Target, a DUF2188 domain-containing protein from Kribbella: MSTPALSDKTPRRPAPGSDLARGVPAEFVETYYVDGAWHSRRHDSRVPFASGDDELDQIALGSQVARWNRLPHIIRTASGDIAEVLYVS

Starting binder, a nanobody (VHH): QVQLQESGGGLVQSGGSLRLSCAASRNLDSSGKMGWYRQAPGNQRELVASITGSGRTTYVDSVKGRFTISRDIAENTVYLQMNSLNPEDTAVYYCKGLFWESGPLVVYWGKGTQVTVSS

Predicted complex (target, then binder):
Amino acid sequence: MSTPALSDKTPRRPAPGSDLARGVPAEFVETYYVDGAWHSRRHDSRVPFASGDDELDQIALGSQVARWNRLPHIIRTASGDIAEVLYVS
Amino acid sequence: QVQLQESGGGLVQSGGSLRLSCAASRNLDSSGKMGWYRQAPGNQRELVASITGSGRTTYVDSVKGRFTISRDIAENTVYLQMNSLNPEDTAVYYCKGLFWESGPLVVYWGKGTQVTVSS
């Protein structure tokens, strides 16, 4: 359940239908590629908490934040497909 | 701790081929993703090719059709086959990998191997 997910009327999760269609977790950290750069964000934020040129660096950083927050880590390809979903205990 | 060791660099004439190897001290099954990077004099280090744990590959446009990244899980080794080399491919080539370390994925680098392509 997203805390302050509904500040007005619109959910804050990007592309909610695509997440449900793929069976992805509702709460996550995700690493993804947009506009020539790799980014990592929390599910409840549209602004990434980290960005950089290198995919592997962003995956590592996203993995650390996911572990600290006990969230699964979604790793996407440059085309946007889910490459892996990692659960951290 | 993971150690990555590159080999197979050297001097080659334009149009020639080299195969680089990156031996890992841990099973590649525990790696999230492996990649080859290169750094030419005066430039930043850049991605050349990458391969995921599932075997999916990615290449930078300048090497597509000429370079092939692959792996041998039994030998814990990732390869970069470089064909149709030209002088712009001259660089130090580095292996980089993500490996599990007590929860998160951690980045490891090799020390690099020099590739020099003469005209």

The site combined a helical stretch of the target, from Glu55 to Arg67, with strand residues Ile75, Ala83, Glu84 and Leu86 and nearby loops. The nanobody initially met it mostly through CDR3, helped by its Lys33 in CDR1 and Tyr37 in the framework. Numbering runs sequentially along each chain, without an antibody scheme, and every substitution belongs to the binder. All structures and binding effects here were computed, and however believable, none was measured.

The first step was K33F+T52S+G53A. Lys33 had formed a salt bridge with target Glu55 and leaned on Leu56, while Thr52 and Gly53 in CDR2 had no lasting contacts. The predicted effect was positive, and this became the best design so far. Phe33 lay against the target's Leu56, Ile59, Ile75 and Glu84, and the binder's Ser52 and Ser54 hydrogen-bonded to Glu84. Covering hydrophobic surface and engaging the strand probably outweighed the lost salt bridge, though the credit could not be divided.

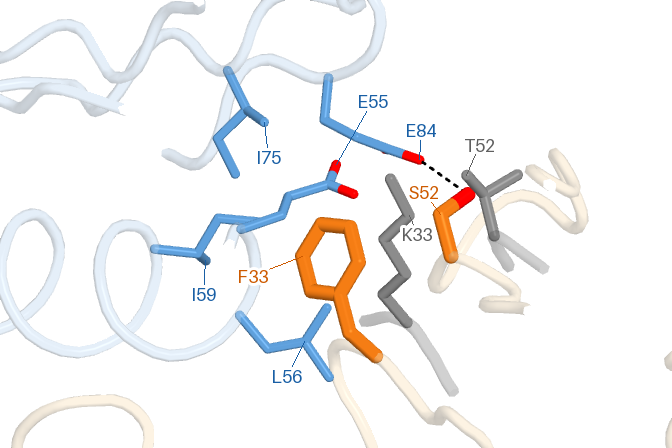
K33F and T52S near target Glu55, Leu56, Ile59, Ile75 and Glu84, with old side chains gray, new ones orange and target residues blue. In every panel, a dashed line is a polar contact in that particular model; the discussion ignores those that don't recur across predictions.

Next came S52K+S54I+P104E. Both serines had bonded to target Glu84, and Pro104 in CDR3 had rested on target Ser63 and Gln64. The predicted effect was strongly negative. Lys52 and Ile54 only grazed the target, while Glu104 kept the Gln64 contact. Small hydroxyl groups seemed to suit Glu84 better than even an oppositely charged lysine.

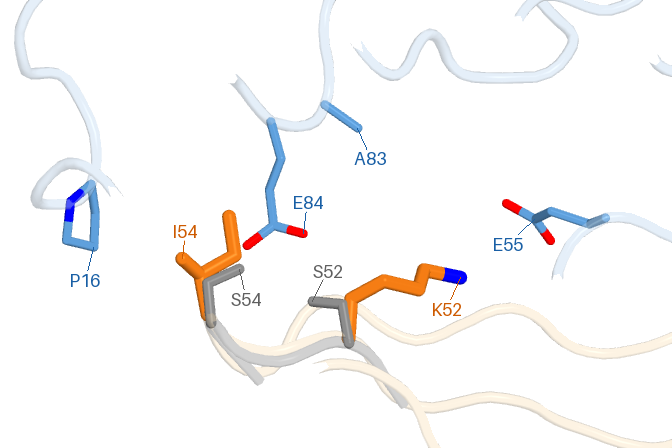
S54I and S52K near target Glu55, Ala83 and Glu84, with the old binder laid onto the new pose.

F33L+G35N+S50Y replaced the ring over the target's hydrophobic patch and two small residues that brushed target Leu56. Its predicted effect was sharply negative. No reliable complex emerged, leaving no contacts to interpret, though the added bulk at 35 and 50 may have crowded the helix.

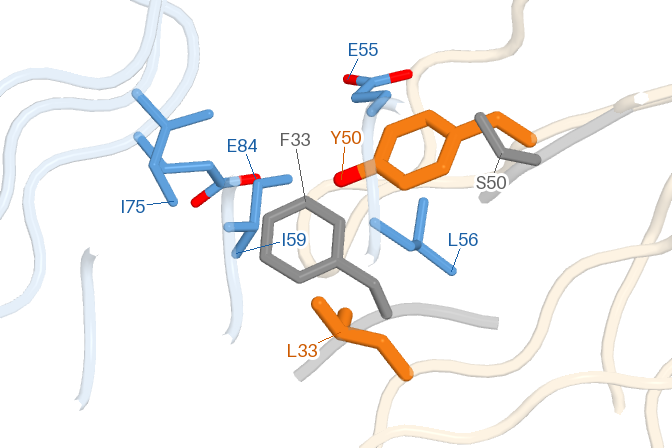
F33L and S50Y laid onto the earlier pose, near target Glu55, Leu56, Ile59 and Ile75.

In F33A+S52N+G103E, the ring and the serine bonded to target Glu84 changed along with Gly103, whose backbone had bonded to target Arg67. The predicted effect was negative. Ala33 reached only target Leu56, Asn52 lay on Ala83, and Glu103 touched Arg67 without a salt bridge. Binder Ser54 also lost a bond to Glu84, so a looser hold on the strand was one plausible cause.

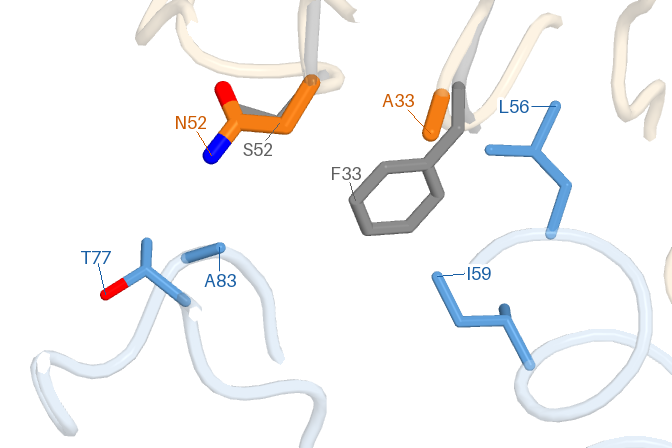
F33A and S52N near target Leu56, Ile59, Thr77 and Ala83, with the old binder laid onto the new pose.

S54Y+K96Y+L98Y followed. Ser54 had bonded to target Glu84, Lys96 in CDR3 had formed salt bridges with target Asp54 and Asp57, and Leu98 had sat on target Leu56 and Ile59. The predicted effect was heavily negative, and the binder found no dependable placement. Removing the charge that matched the aspartates was a likely contributor, as was crowding by the rings.

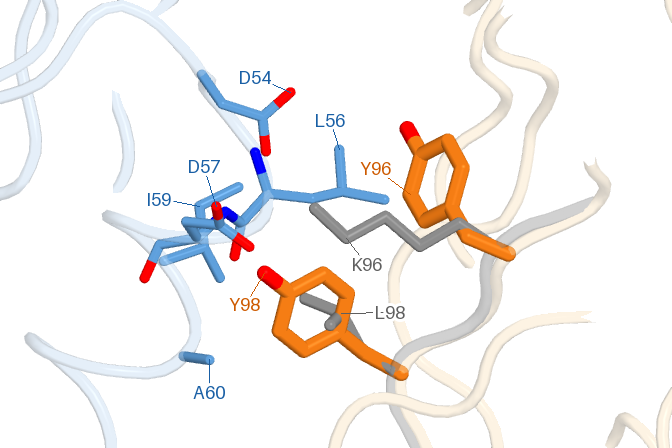
L98Y and K96Y laid onto the earlier pose, near target Asp54, Leu56, Asp57 and Ile59.

The step R56Y+L98V+L105I involved Arg56 in CDR2, which had touched target Ala83, Leu98 on target Leu56 and Ile59, and Leu105, whose backbone had bonded to target Ser63. Here the predicted effect was positive, giving a new best design so far. Tyr56 covered the target's Thr77 and Ala83, Val98 met Leu56 and Ala60, and Ile105 spread over Ala60, Ser63 and Gln64, with a backbone bond to Gln64. The branched side chains may have fitted the helix more closely while the ring widened the contact beside the strand.

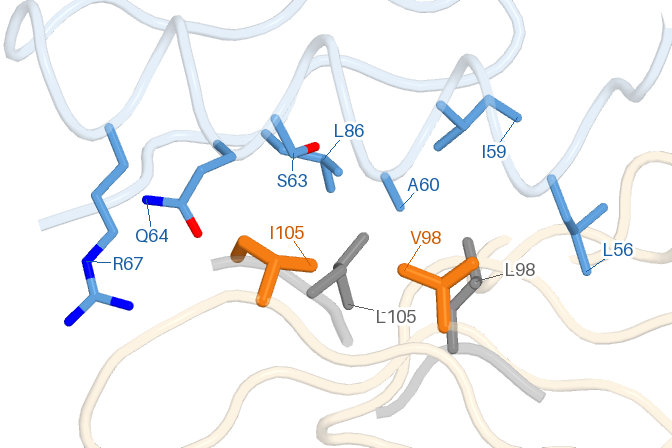
L105I and L98V near target Leu56, Ile59, Ala60, Ser63 and Gln64.

S52Y+Y56S+G97M altered the serine at target Glu84, the tyrosine on target Thr77 and Ala83, and a glycine just within reach of target Leu56. A negative effect was predicted. Tyr52 bonded to target Glu55 and touched Ile75 and Ala83, but Ser56 hardly reached the target and Met97 made no stable contact. Binder Ala53 also lost its backbone bond to Glu84. The new contacts apparently did not repay these losses.

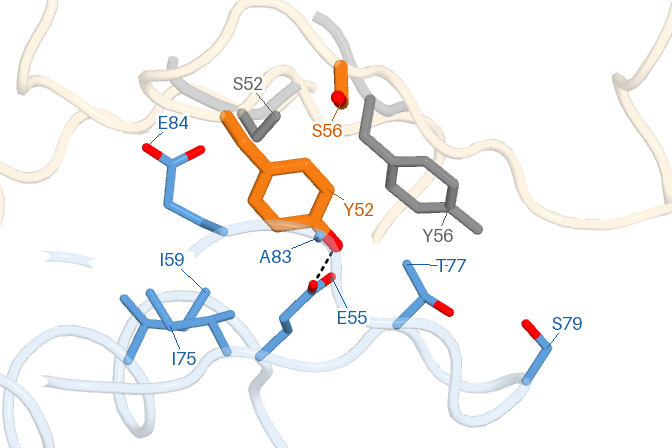
S52Y and Y56S near target Glu55, Ile75, Thr77, Ala83 and Glu84.

A53Q+P104Q changed that alanine, with its backbone bond to target Glu84, and a proline now only skimming target Gln64 and Arg67. The predicted effect was markedly negative. Gln53 no longer made the bond, and Gln104 had no persistent partner. A longer side chain at 53 may have displaced CDR2, or the proline may have been shaping CDR3.

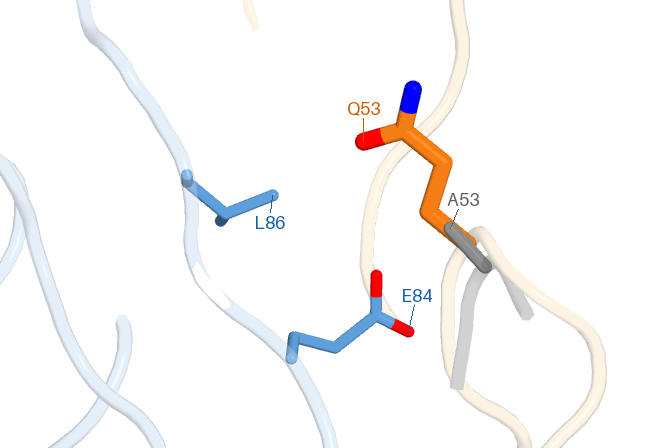
A53Q near target Glu84 and Leu86.

With S52N+S54T+Y56R, the serines bonded to target Glu84 were exchanged, together with the ring on target Thr77 and Ala83. The prediction was of a large negative effect. All the new residues made only glancing contact, and binder Ala53 lost its bond too. Asparagine and threonine can both donate hydrogen bonds, so the loop's exact geometry probably mattered as well as its polarity.

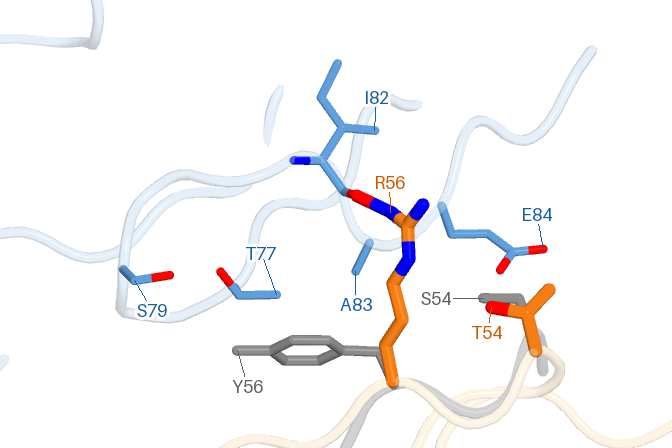
Y56R and S54T near target Thr77, Ile82, Ala83 and Glu84.

A53P+S54Y+K96Y acted on two residues bonded to target Glu84 and on the lysine paired with target Asp54 and Asp57. The predicted effect proved strongly negative, with no trustworthy binding arrangement. Proline lacks a backbone NH and tyrosine lacks lysine's charge, so both polar anchors may have failed together.

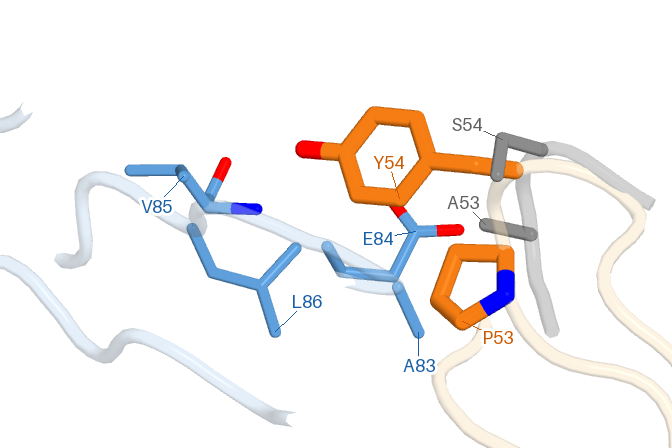
S54Y and A53P laid onto the earlier pose, near target Ala83, Glu84 and Leu86.

Before S52K+V98W+G103R, Ser52 had bonded to target Glu84, Val98 had sat on target Leu56 and Ala60, and Gly103 had bonded through its backbone to target Arg67. The predicted effect was deeply negative. The binder shifted: Trp98 bonded to target Asp57, Lys52 lay on Ile59, Arg103 touched Trp68, and Phe33 left Ile75 and Glu84. The larger side chains seemed to gain contacts at the expense of the earlier fit.

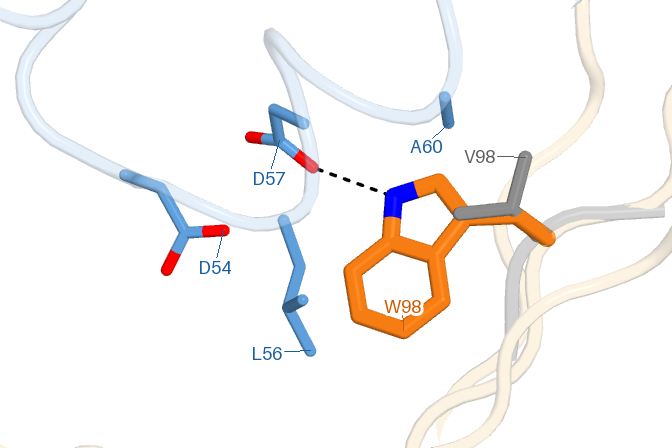
V98W near target Asp54, Leu56, Asp57 and Ala60, with the old binder laid onto the new pose.

F33G+G55A removed the ring from the target's Leu56, Ile59, Ile75 and Glu84, and added a methyl group to a CDR2 glycine at the edge of Glu84. The predicted effect was about neutral, and the variant was not kept. Gly33 scarcely met the target and Ala55 had no lasting contact, although binder Val98 gained target Ile59. The contacts did not explain this tolerance, but it showed that the ring was not indispensable.

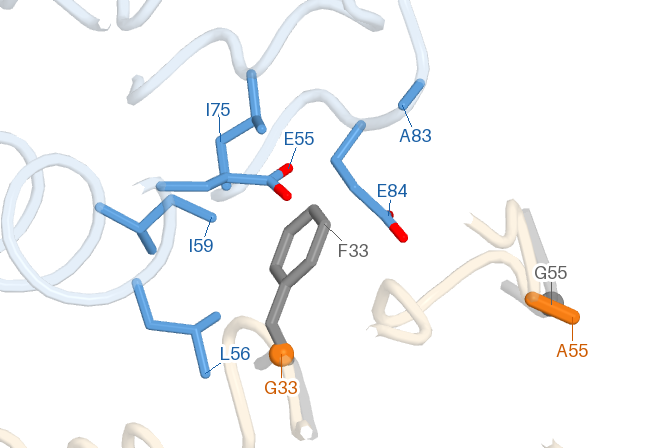
F33G and G55A near target Leu56, Ile59, Ile75 and Glu84.

F33Y+M34V changed the same ring and its CDR1 neighbor, a methionine that only brushed target Leu56. The predicted effect came out positive, making this the best design so far. Tyr33 stayed on the target's Leu56, Ile59 and Ile75 and added a hydrogen bond to Glu55, while Val34 remained peripheral. Binder Tyr56 also gained a bond to target Asp81. Tyrosine plausibly suited a hydrophobic patch with an acidic rim, though an indirect contribution from Val34 could not be excluded.

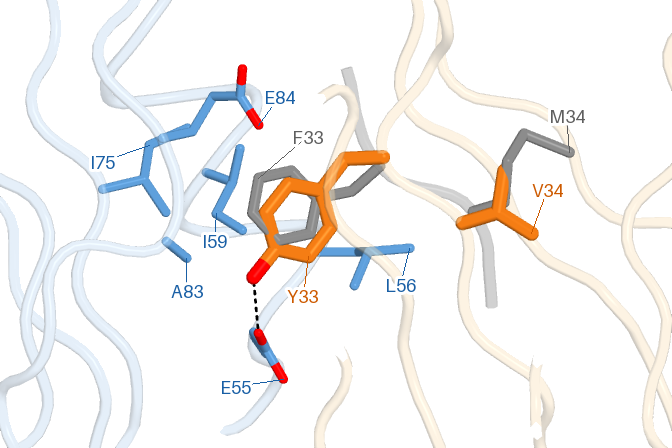
F33Y and M34V near target Glu55, Leu56, Ile59 and Ile75.

In A53T+K96V+P104W, the old residues had supplied a backbone bond to target Glu84, salt bridges to target Asp54 and Asp57, and a faint contact with target Arg67. The predicted effect was severely negative, and no credible complex formed in the model. Every replacement of Lys96 had ended this way, suggesting that its charge mattered, although it was never changed alone.

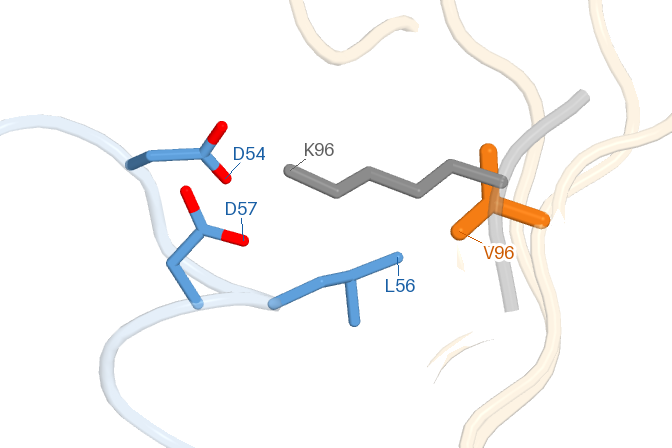
K96V near target Asp54, Leu56 and Asp57.

T57P+G97S+F99I concerned Thr57 in CDR2 and Phe99 in CDR3, neither in regular contact, and Gly97, on the fringe of target Leu56. A positive effect was predicted, and the variant became the best design so far. The new residues were just as detached, but binder Val98 picked up target Ile59, and binder Ile105 regained a backbone bond to target Gln64. Any benefit was presumably indirect, perhaps through loop shape.

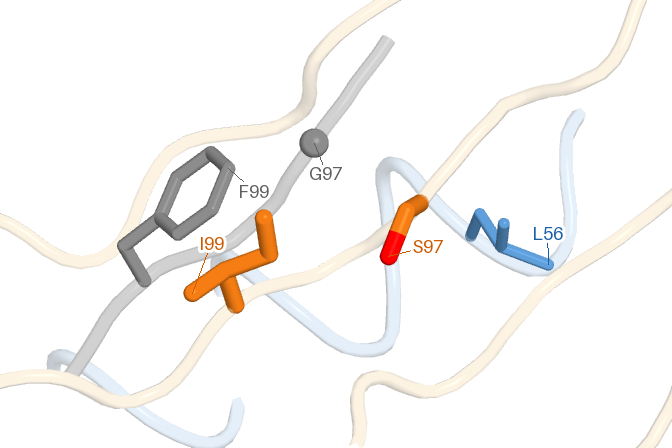
G97S and F99I near target Leu56.

Y33M+S54K+T58Y replaced the tyrosine spanning target Glu55 and the hydrophobic patch, a serine bonded to target Glu84, and a threonine lightly touching target Thr77. Its predicted effect was strongly negative. Met33 retained only target Ile59, Lys54 kept just the backbone bond and some packing with Glu84, and Tyr58 reached target Trp38 and Ala78. The binder's Ser52 and Tyr56 lost their bonds to Ala83 and Asp81, suggesting that CDR2 had been unseated.

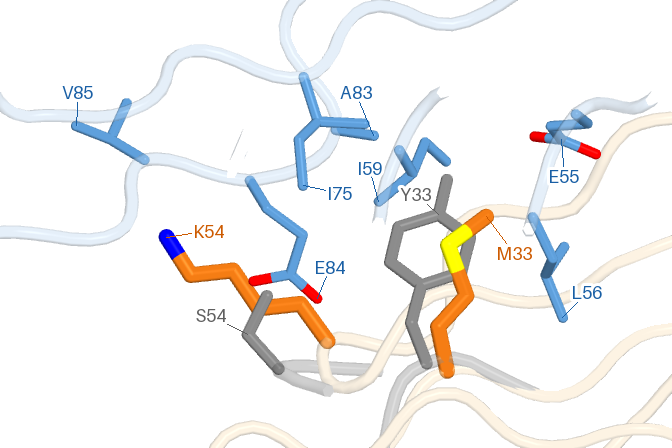
Y33M and S54K near target Glu55, Leu56, Ile59, Ile75 and Glu84.

The best design overall carried K33Y+M34V+T52S+G53A+R56Y+T57P+G97S+L98V+F99I+L105I. It was predicted to be far better than the start, with a confidently modelled interface.

Final sequence: QVQLQESGGGLVQSGGSLRLSCAASRNLDSSGYVGWYRQAPGNQRELVASISASGYPTYVDSVKGRFTISRDIAENTVYLQMNSLNPEDTAVYYCKSVIWESGPIVVYWGKGTQVTVSS

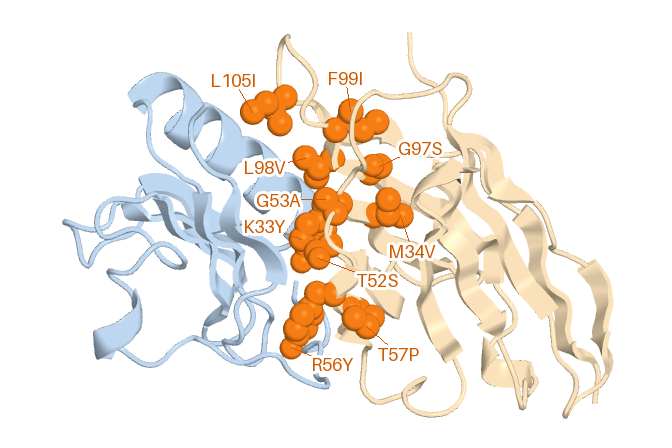
The whole final complex, with the target pale blue, the binder pale orange and side chains that differ from the start as orange spheres.

Taken together, the predictions favored a hydrophobic center held between polar anchors. At one anchor, binder Lys96 supplied a positive charge to target Asp54 and Asp57, with binder Tyr37 also bonding to Asp54. At the other, the small residues Ser52, Ala53 and Ser54 offered hydroxyl and backbone bonds to target Glu84, while binder Tyr56 reached target Thr77, Asp81 and Ala83.

In the center, the preferred choices were tyrosine at binder position 33, covering target Leu56, Ile59 and Ile75 while bonding to Glu55, and branched aliphatic residues at 98 and 105 along the helix. Binder Trp100, never varied, covered target Ile59, Ser63, Ile75 and Leu86, and the CDR3 backbone bonded to target Gln64 and Arg67.

The predictions argued against larger side chains at binder positions 52 to 54, loss of the charge at 96, aromatic bulk at 98, and replacement of Gly103 or Pro104. Because substitutions always came in groups, these preferences were firmer for regions than for any single residue.